# Fitting an antibody to a hydrophobic face of an ExbD/TolR protein

How can antibody loops cover an oily surface while also satisfying the polar groups around it? That was the problem posed by this ExbD/TolR family protein from Asticcacaulis. Its site combined nonpolar side chains from helix and strand with exposed backbone, a short loop, and both positive and negative charge. The binding outcomes below, like the structures, were computed rather than measured.

Target sequence: MTYKNATVIASIAVAFLHPPVATARTDPPAAVAIDVTIVVRVVDAKTVRVDDQDVAIGDLRTVLATQQGTAATRQTRILLAVSPQTPYDDFMAVLKQIQAWGYVRIALVRDDR

Starting antibody Fv: VH: EVQLVESGGGLIQPGGSLRLSCAASGFTFSDYNMSWVRQAPGKGLEWVSVIHNDGSTYYADSVKGRFTISRDNSKNTLYLQMSSLRAEDTAVYYCARMGFFEDHYWGQGTMVTVSS VL: DIQMTQSPFTLSASVGDRVTITCRASQSILNMLNWYQQKPGKAPKLLIYAASNLKSGVPSRFSGSESGTDFTLTISSLQPEDFATYYCQQDFNDRFTFGQGTKVEIK

Structure prediction before any mutation:
Amino acid sequence: MTYKNATVIASIAVAFLHPPVATARTDPPAAVAIDVTIVVRVVDAKTVRVDDQDVAIGDLRTVLATQQGTAATRQTRILLAVSPQTPYDDFMAVLKQIQAWGYVRIALVRDDR
Amino acid sequence: EVQLVESGGGLIQPGGSLRLSCAASGFTFSDYNMSWVRQAPGKGLEWVSVIHNDGSTYYADSVKGRFTISRDNSKNTLYLQMSSLRAEDTAVYYCARMGFFEDHYWGQGTMVTVSS
Amino acid sequence: DIQMTQSPFTLSASVGDRVTITCRASQSILNMLNWYQQKPGKAPKLLIYAASNLKSGVPSRFSGSESGTDFTLTISSLQPEDFATYYCQQDFNDRFTFGQGTKVEIK
Repeated sequence: MTYKNATVIASIAVAFLHPPVATARTDPPAAVAIDVTIVVRVVDAKTVRVDDQDVAIGDLRTVLATQQGTAATRQTRILLAVSPQTPYDDFMAVLKQIQAWGYVRIALVRDDR
Repeated sequence: EVQLVESGGGLIQPGGSLRLSCAASGFTFSDYNMSWVRQAPGKGLEWVSVIHNDGSTYYADSVKGRFTISRDNSKNTLYLQMSSLRAEDTAVYYCARMGFFEDHYWGQGTMVTVSS
Repeated sequence: DIQMTQSPFTLSASVGDRVTITCRASQSILNMLNWYQQKPGKAPKLLIYAASNLKSGVPSRFSGSESGTDFTLTISSLQPEDFATYYCQQDFNDRFTFGQGTKVEIK
């Protein structure tokens, strides 16, 4: 006798995945709050890098929206990475744009690849 | 080695004018934003002004309209032109490069005394 | 301007004490807060950048933390060379405002 459990996670910030006797499909993960973190590396005022792909600032909003999926913008964490040699004005230009789109969970981090 | 050396401080009467200079060495001066920070005797640090590498300038409300920050990239020199000086402008004036992370460098300061 | 409210203004302590200094920003500044130490007659010296990161060469008894708009500098065991004035400073925008300072004095 085998006991099958669907594990339901009704809490914040988990994704995972499982099934039985009937026809077999792994159930989709329970609907939980998704805690998404996106690393945005500043190349210059007009270009960033996300997942090792150069992204023009004009395309960045769409790239962020794709990366965050169904996560709320205000819950999405942005790690804004710079090197010590990054011009401050380039960082500020990118930061101001990201804030204007409604992202609030932003942190400055060192870009050490 | 990054070095910042302020000069041009001294005694001036209220209403007078004075220009401070900061000689920079050990880095590519034109790539960096540069700031002035002052400290009145026995008081805390007060940010005064910044000039960006693109030439944009910003000022504390207490000095706006009276002070002008500028730079000469060919001489690696930062300036602060002070006009309409008041007793409350009496302070040590520091030249600073305040960048990301550990990128913080300060001069020794130059004293400005505004007194009758 | 972003106001940085630092407390206490003065703190009396003995060698070996745990010292805690707080700084509150008037709005969100992310983690973009620095801590400086200043001794009389000297320029300020950076201790901590980006809220919690020690500058190279700063002793590990110094630490920084954040919670929302509240930032804390902690000295876990005060040493004789730590008697100084401490400033928080925000670099979130182009107007780098400082806290009022906390003078740490010998009790």

HC and LC mark the antibody's heavy and light chains, each numbered sequentially; residues without a prefix belong to the target. Each candidate was built on the current lead and compared with it, beginning with the starting Fv.

## 1. HC F101T and LC N31F

With HC F101T and LC N31F, predicted binding was sharply reduced. HC F101 in CDR-H3 had covered V82, L108, V109 and R110, while LC N31 in CDR-L1 had lain against A107 and L108, hydrogen-bonding to the L108 backbone. No reliable pose emerged, and the two replacements could not be judged separately.

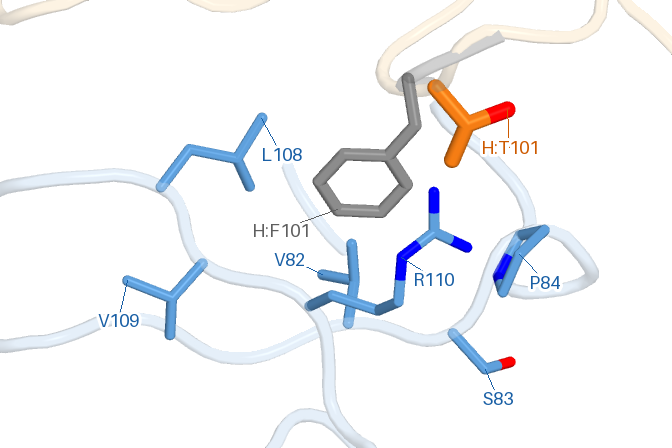
HC F101T overlaid on the earlier pose near V82, L108 and R110, with the old side chain gray, the new one orange and target residues blue. These views use one predicted model apiece and draw its polar contacts as dashes; the description keeps to bonds found in a majority of the models.

## 2. HC H52L

The CDR-H2 replacement HC H52L ranked worse. Histidine and leucine both only grazed D89, but Y88 lost its hydrogen bond with the LC D91 backbone and its packing against LC F96. The cost may therefore have been indirect.

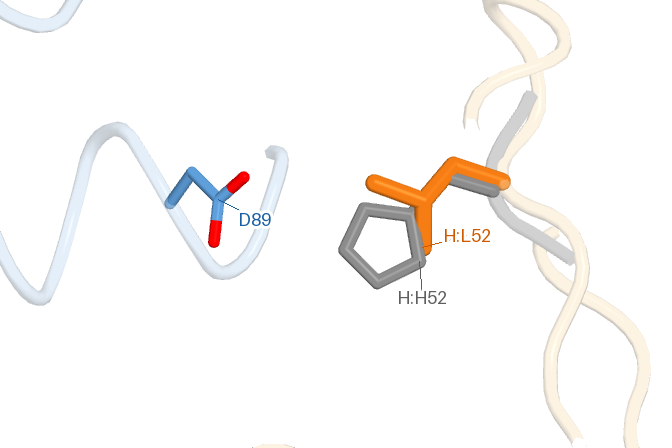
HC H52L near D89, with the old binder overlaid on the new pose.

## 3. LC L30V and LC N31I

Pairing LC L30V with LC N31I was expected to hurt badly. LC L30 had rested on L95 and I106. Valine offered less reach and isoleucine could not make the asparagine's hydrogen bond, but without a dependable pose neither explanation could be checked.

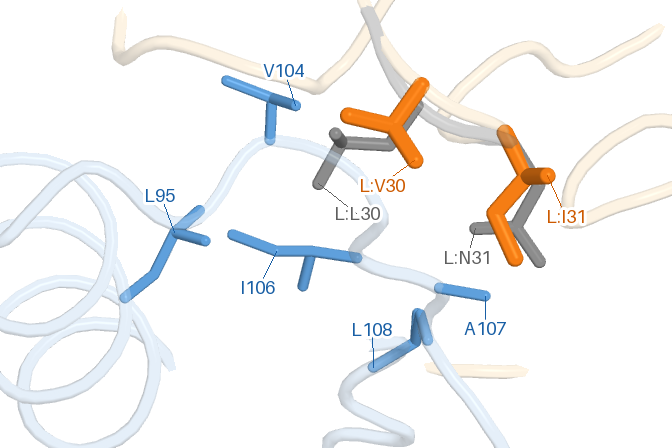
LC L30V and LC N31I overlaid on the earlier pose beside L95, I106, A107 and L108.

## 4. HC F100Q and LC D91N

HC F100Q with LC D91N was inferior by the score. The CDR-H3 phenylalanine had packed against V82, T86, Y88, F91 and L108; glutamine kept F91 and hydrogen-bonded to the T86 backbone. In CDR-L3, LC N91 lost the backbone bond to Y88. A new salt bridge between HC E102 and R110 apparently did not repay these losses.

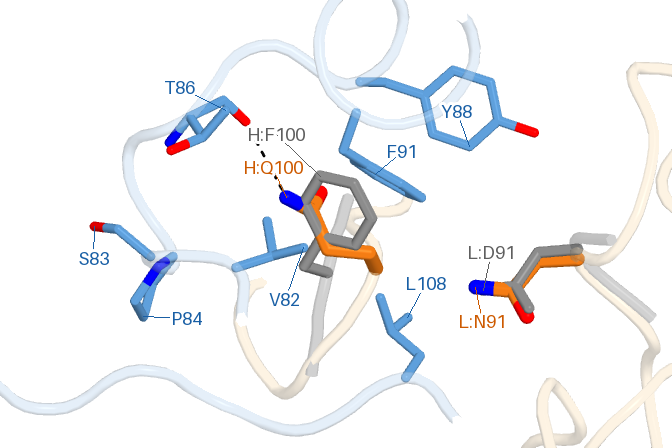
HC F100Q and LC D91N among V82, T86, Y88, F91 and L108.

## 5. LC L30P and LC N31Y

The combination of LC L30P and LC N31Y ranked far worse, and its placement was uncertain. Proline may have distorted the loop facing L95 and I106, or tyrosine may have been too bulky beside L108.

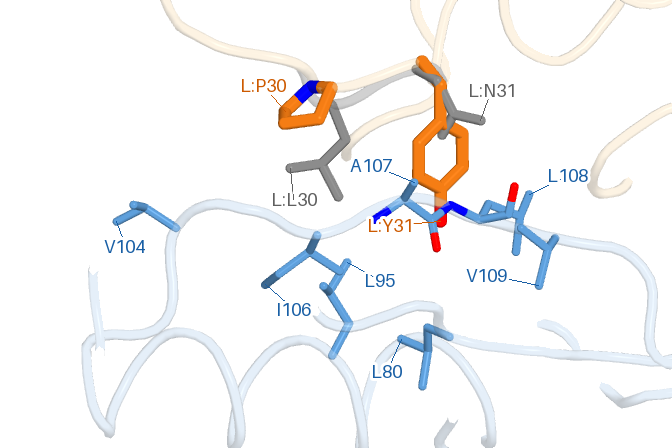
LC L30P and LC N31Y overlaid on the earlier pose near L95, I106 and L108.

## 6. LC M32I and LC N93S

Predicted binding was reduced by LC M32I with LC N93S. Isoleucine still met F91 and L108, and serine kept the backbone hydrogen bond to Y88. However, LC F96 lost its packing on Y88, suggesting that even conservative replacements could disturb the fit nearby.

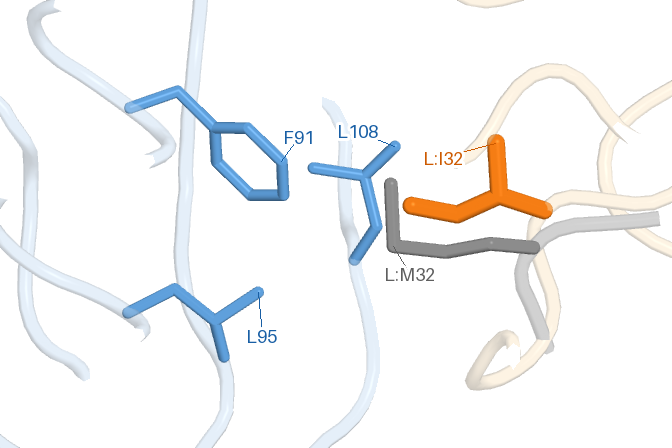
LC M32I beside F91, L95 and L108.

## 7. LC N31F

On its own, LC N31F was far inferior by the score and gave no trustworthy pose. One replacement was thus enough for a large setback. The ring could not hydrogen-bond to the L108 backbone and may also have crowded the strand.

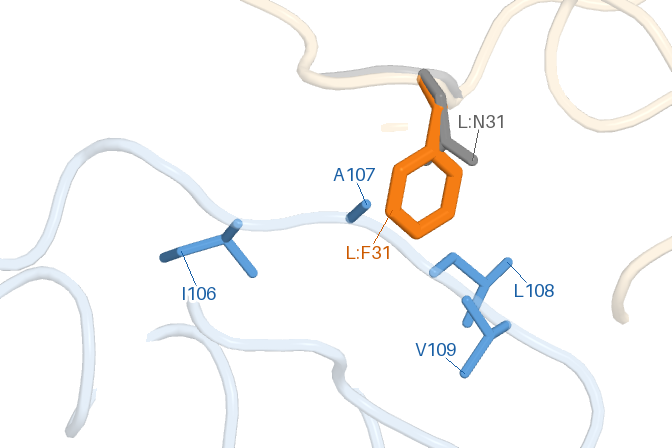
LC N31F overlaid on the earlier pose beside A107, L108 and V109.

## 8. HC F101L

HC F101L improved predicted binding and became the current lead. Leucine kept V82 and R110, while exchanging L108 and V109 for S83 and P84. A smaller side chain that remained nonpolar perhaps settled more easily between strand and loop.

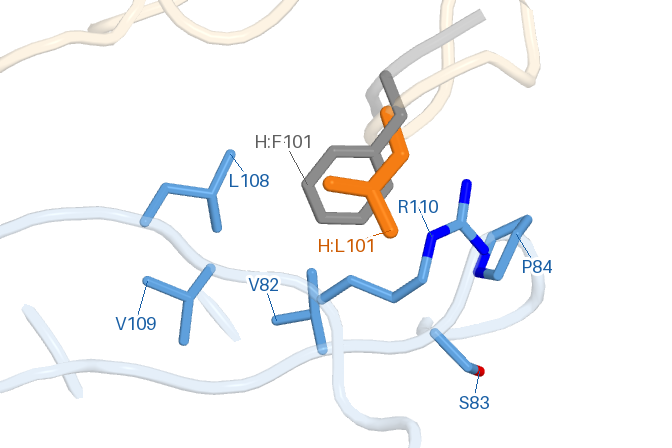
HC F101L among V82, S83, P84, L108, V109 and R110.

## 9. HC L101E and LC F96W

Together, HC L101E and LC F96W were expected to hurt severely, and the pose was unresolved. Although R110 offered an opposite charge, glutamate beside V82 and P84 might have been costly to strip of water. Tryptophan also enlarged the CDR-L3 ring that had met Y88.

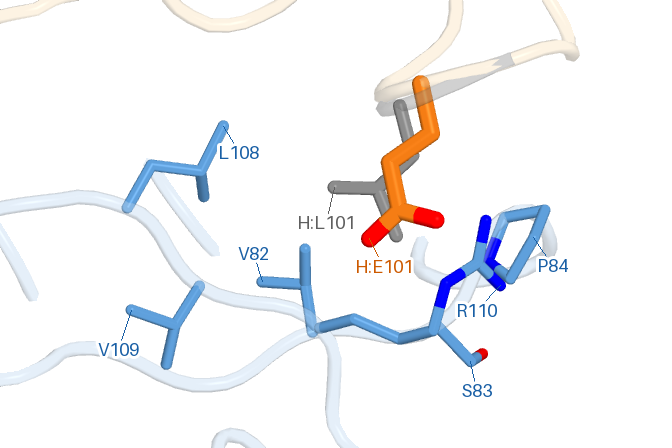
HC L101E overlaid on the earlier pose near V82, P84 and R110.

## 10. HC F100L and LC N31R

The candidate carrying HC F100L and LC N31R ranked much worse. Leucine retained V82, T86, Y88 and F91 but missed L108, and arginine found no stable partner. Both replacements thus let go of L108, a plausible cause. The backbone bond from LC F92 to Y88 also vanished, as did a like-charge approach between HC D54 and D89.

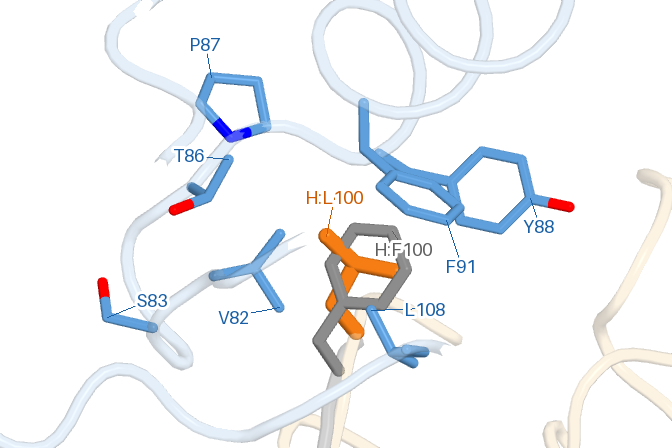
HC F100L among V82, T86, Y88, F91 and L108.

## 11. HC N53D

HC N53D left predicted binding essentially unchanged. The CDR-H2 asparagine had only brushed P87 and D89, whereas aspartate put a negative charge near D89. Water may have screened the repulsion. The lead was retained.

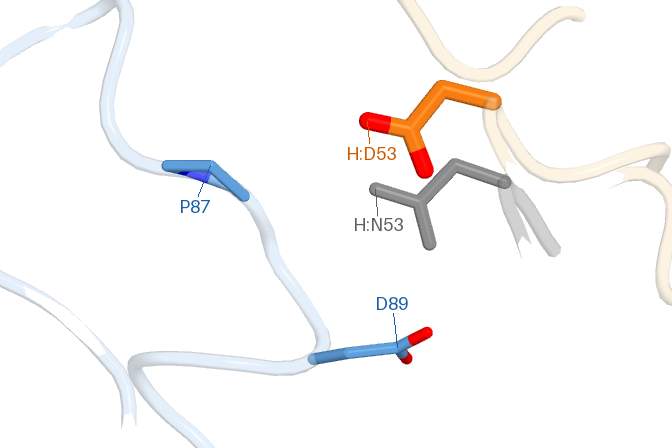
HC N53D near P87 and D89.

## 12. HC S56R

HC S56R ranked about level with the current lead and was not kept. Serine in CDR-H2 had made no lasting contact; arginine formed a salt bridge with D89, and HC L101 picked up L108. An exposed ion pair often barely repays the cost of displacing water, which could explain the tie.

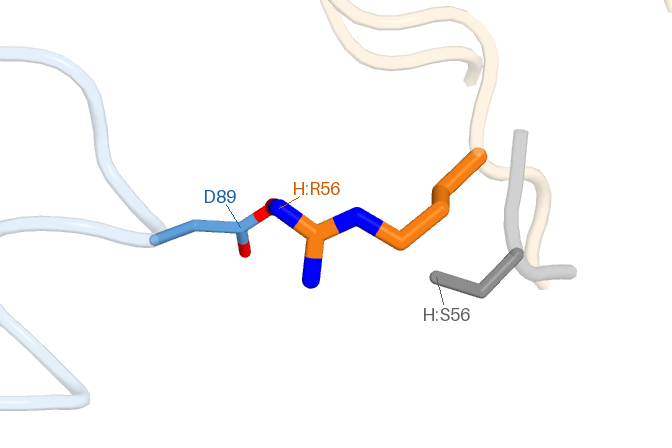
HC S56R near D89.

## 13. LC L30F

LC L30F was expected neither to help nor to hurt appreciably, so leucine stayed. The ring kept L95 and I106 and added Q99, while HC L101 again gained L108. This position seemed to tolerate extra bulk without rewarding it.

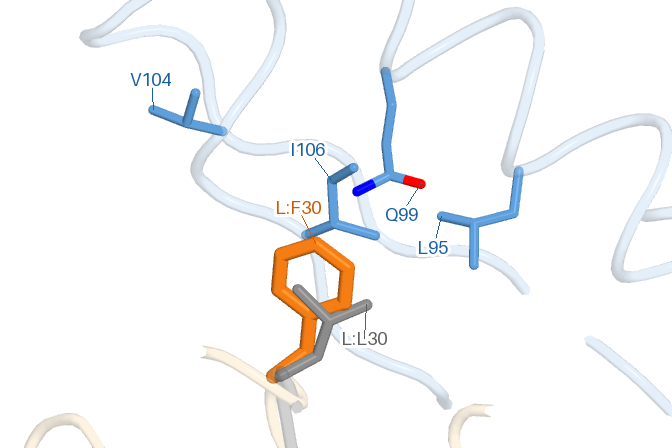
LC L30F beside L95, Q99 and I106.

## 14. HC N33A and HC L101F

Predicted binding was greatly reduced by HC N33A with HC L101F. Alanine in CDR-H1 gave up a faint touch on D89. The restored phenylalanine added L108 and V109 to leucine's partners, and HC H52 gained packing on Y88. These contacts did not explain the fall, though candidate 8 suggested that the reversion contributed.

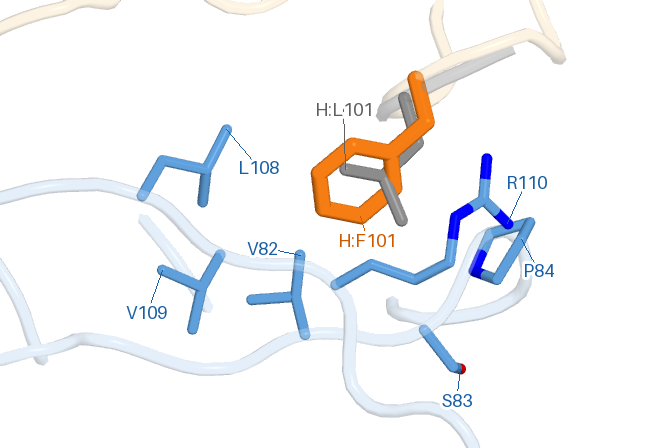
HC L101F among V82, S83, P84, L108, V109 and R110.

## 15. HC G99N and LC D94I

HC G99N with LC D94I was superior by the score, and both entered the current lead. Asparagine in CDR-H3 just reached P84, where glycine had made no stable contact. Isoleucine in CDR-L3 packed on Y88, which aspartate had only skimmed, and the like-charge approach of HC D54 to D89 disappeared. Covering the tyrosine with a nonpolar group was a plausible benefit, but neither replacement was tested alone.

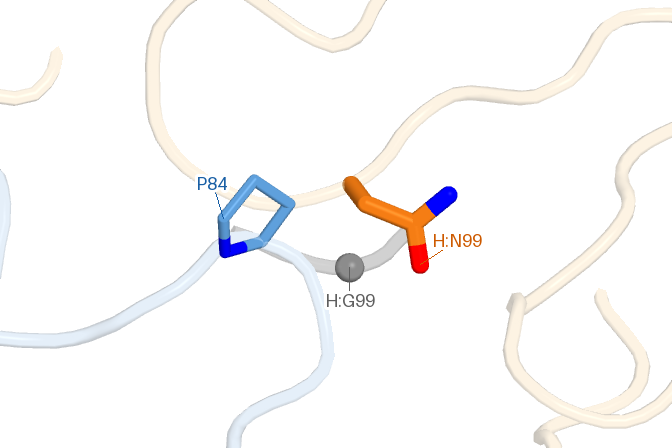
HC G99N near P84.

## 16. HC Y32A and LC N31K

HC Y32A alongside LC N31K ranked far worse, with no credible pose. The CDR-H1 tyrosine had packed against Q85 and hydrogen-bonded to it, a double role alanine could not fill. Lysine could donate hydrogen bonds, but its length and charge may have suited the L108 backbone poorly.

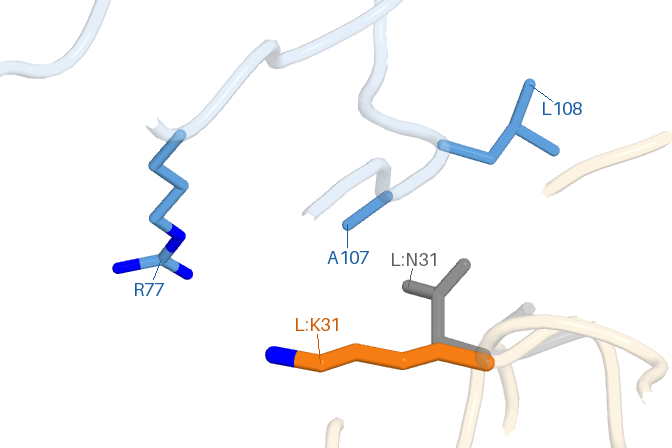
LC N31K overlaid on the earlier pose near R77, A107 and L108.

## 17. HC L101Q and LC N93V

A steep reduction in predicted binding followed HC L101Q with LC N93V. In this lead, leucine had covered V82, L108 and R110, whereas LC N93 had scarcely met Y88. Lost nonpolar packing was a reasonable suspect, although the pose was too uncertain to confirm it.

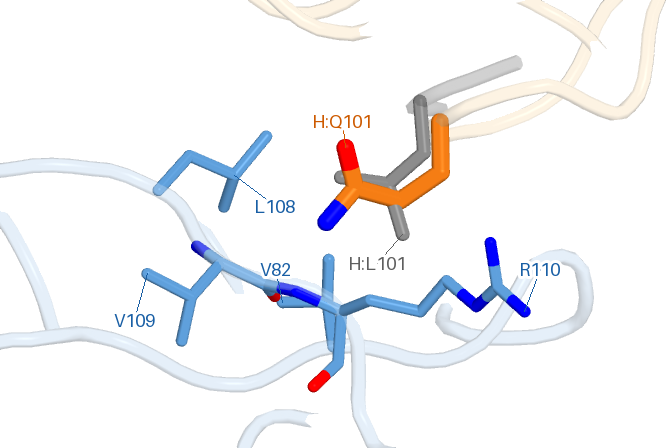
HC L101Q near V82, L108, V109 and R110.

## 18. HC N33R and HC H52L

HC N33R with HC H52L was expected to help, and both were adopted. Arginine packed on Y88, where asparagine had lacked a steady partner, and the light touch at HC position 52 moved from Y88 to D89. HC F100 gained a backbone-to-backbone hydrogen bond with P84, although HC D54 again approached D89. HC H52L alone had ranked worse in candidate 2, so its effect may have depended on the arginine or on the intervening replacements.

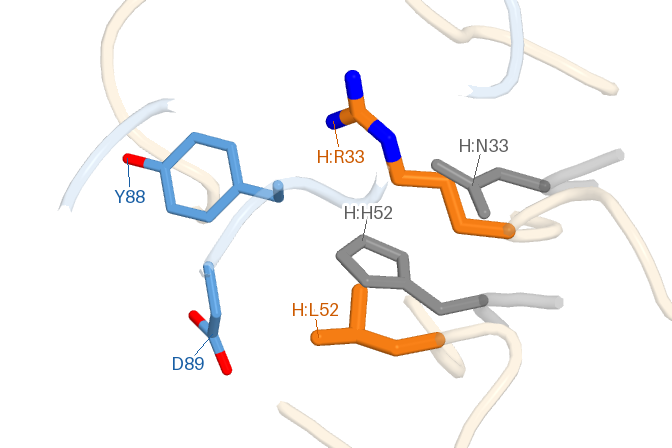
HC N33R and HC H52L near Y88 and D89.

## The resulting design

Candidate 18 was the best overall, ranking far better than the start, with a confidently predicted interface. It carried HC N33R, HC H52L, HC G99N, HC F101L and LC D94I.

Final Fv: VH: EVQLVESGGGLIQPGGSLRLSCAASGFTFSDYRMSWVRQAPGKGLEWVSVILNDGSTYYADSVKGRFTISRDNSKNTLYLQMSSLRAEDTAVYYCARMNFLEDHYWGQGTMVTVSS VL: DIQMTQSPFTLSASVGDRVTITCRASQSILNMLNWYQQKPGKAPKLLIYAASNLKSGVPSRFSGSESGTDFTLTISSLQPEDFATYYCQQDFNIRFTFGQGTKVEIK

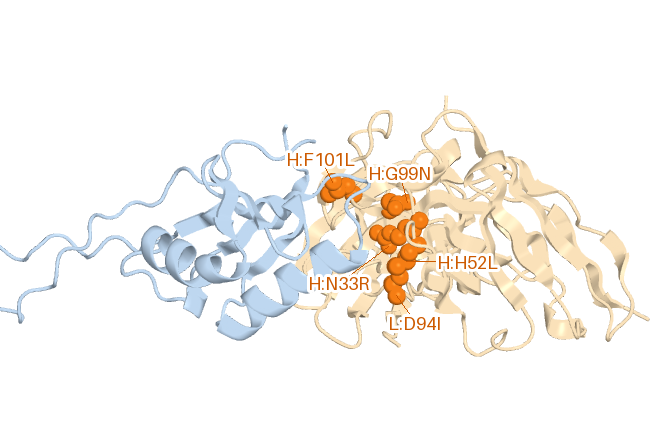
The final complex, with the target pale blue, the binder pale orange and side chains differing from the start as orange spheres.

## What this target asked of a binder

The predictions favored a nonpolar center: phenylalanine at HC 100 against V82, Y88 and F91, and leucine rather than phenylalanine at HC 101 against V82 and the L108 strand. LC L30, LC M32 and LC F92 extended that cover over F91, L95 and I106. Y88 was best served by packing from HC R33 and LC I94 together with hydrogen bonds from the CDR-L3 backbone.

Among polar contacts, the predictions most clearly favored the compact amide of LC N31 bonding to the L108 backbone. Every candidate replacing it fared far worse, though only phenylalanine was tried alone. HC Y32 on Q85 and the salt bridge from HC E102 to R110 completed the rim.

The modelled results argued against replacing LC N31, against giving up the ring at HC 100, and against polar or charged residues at HC 101, with the last two lessons resting on paired replacements. Charge changes in CDR-H2 near D89 and extra bulk at LC 30 brought no clear predicted gain.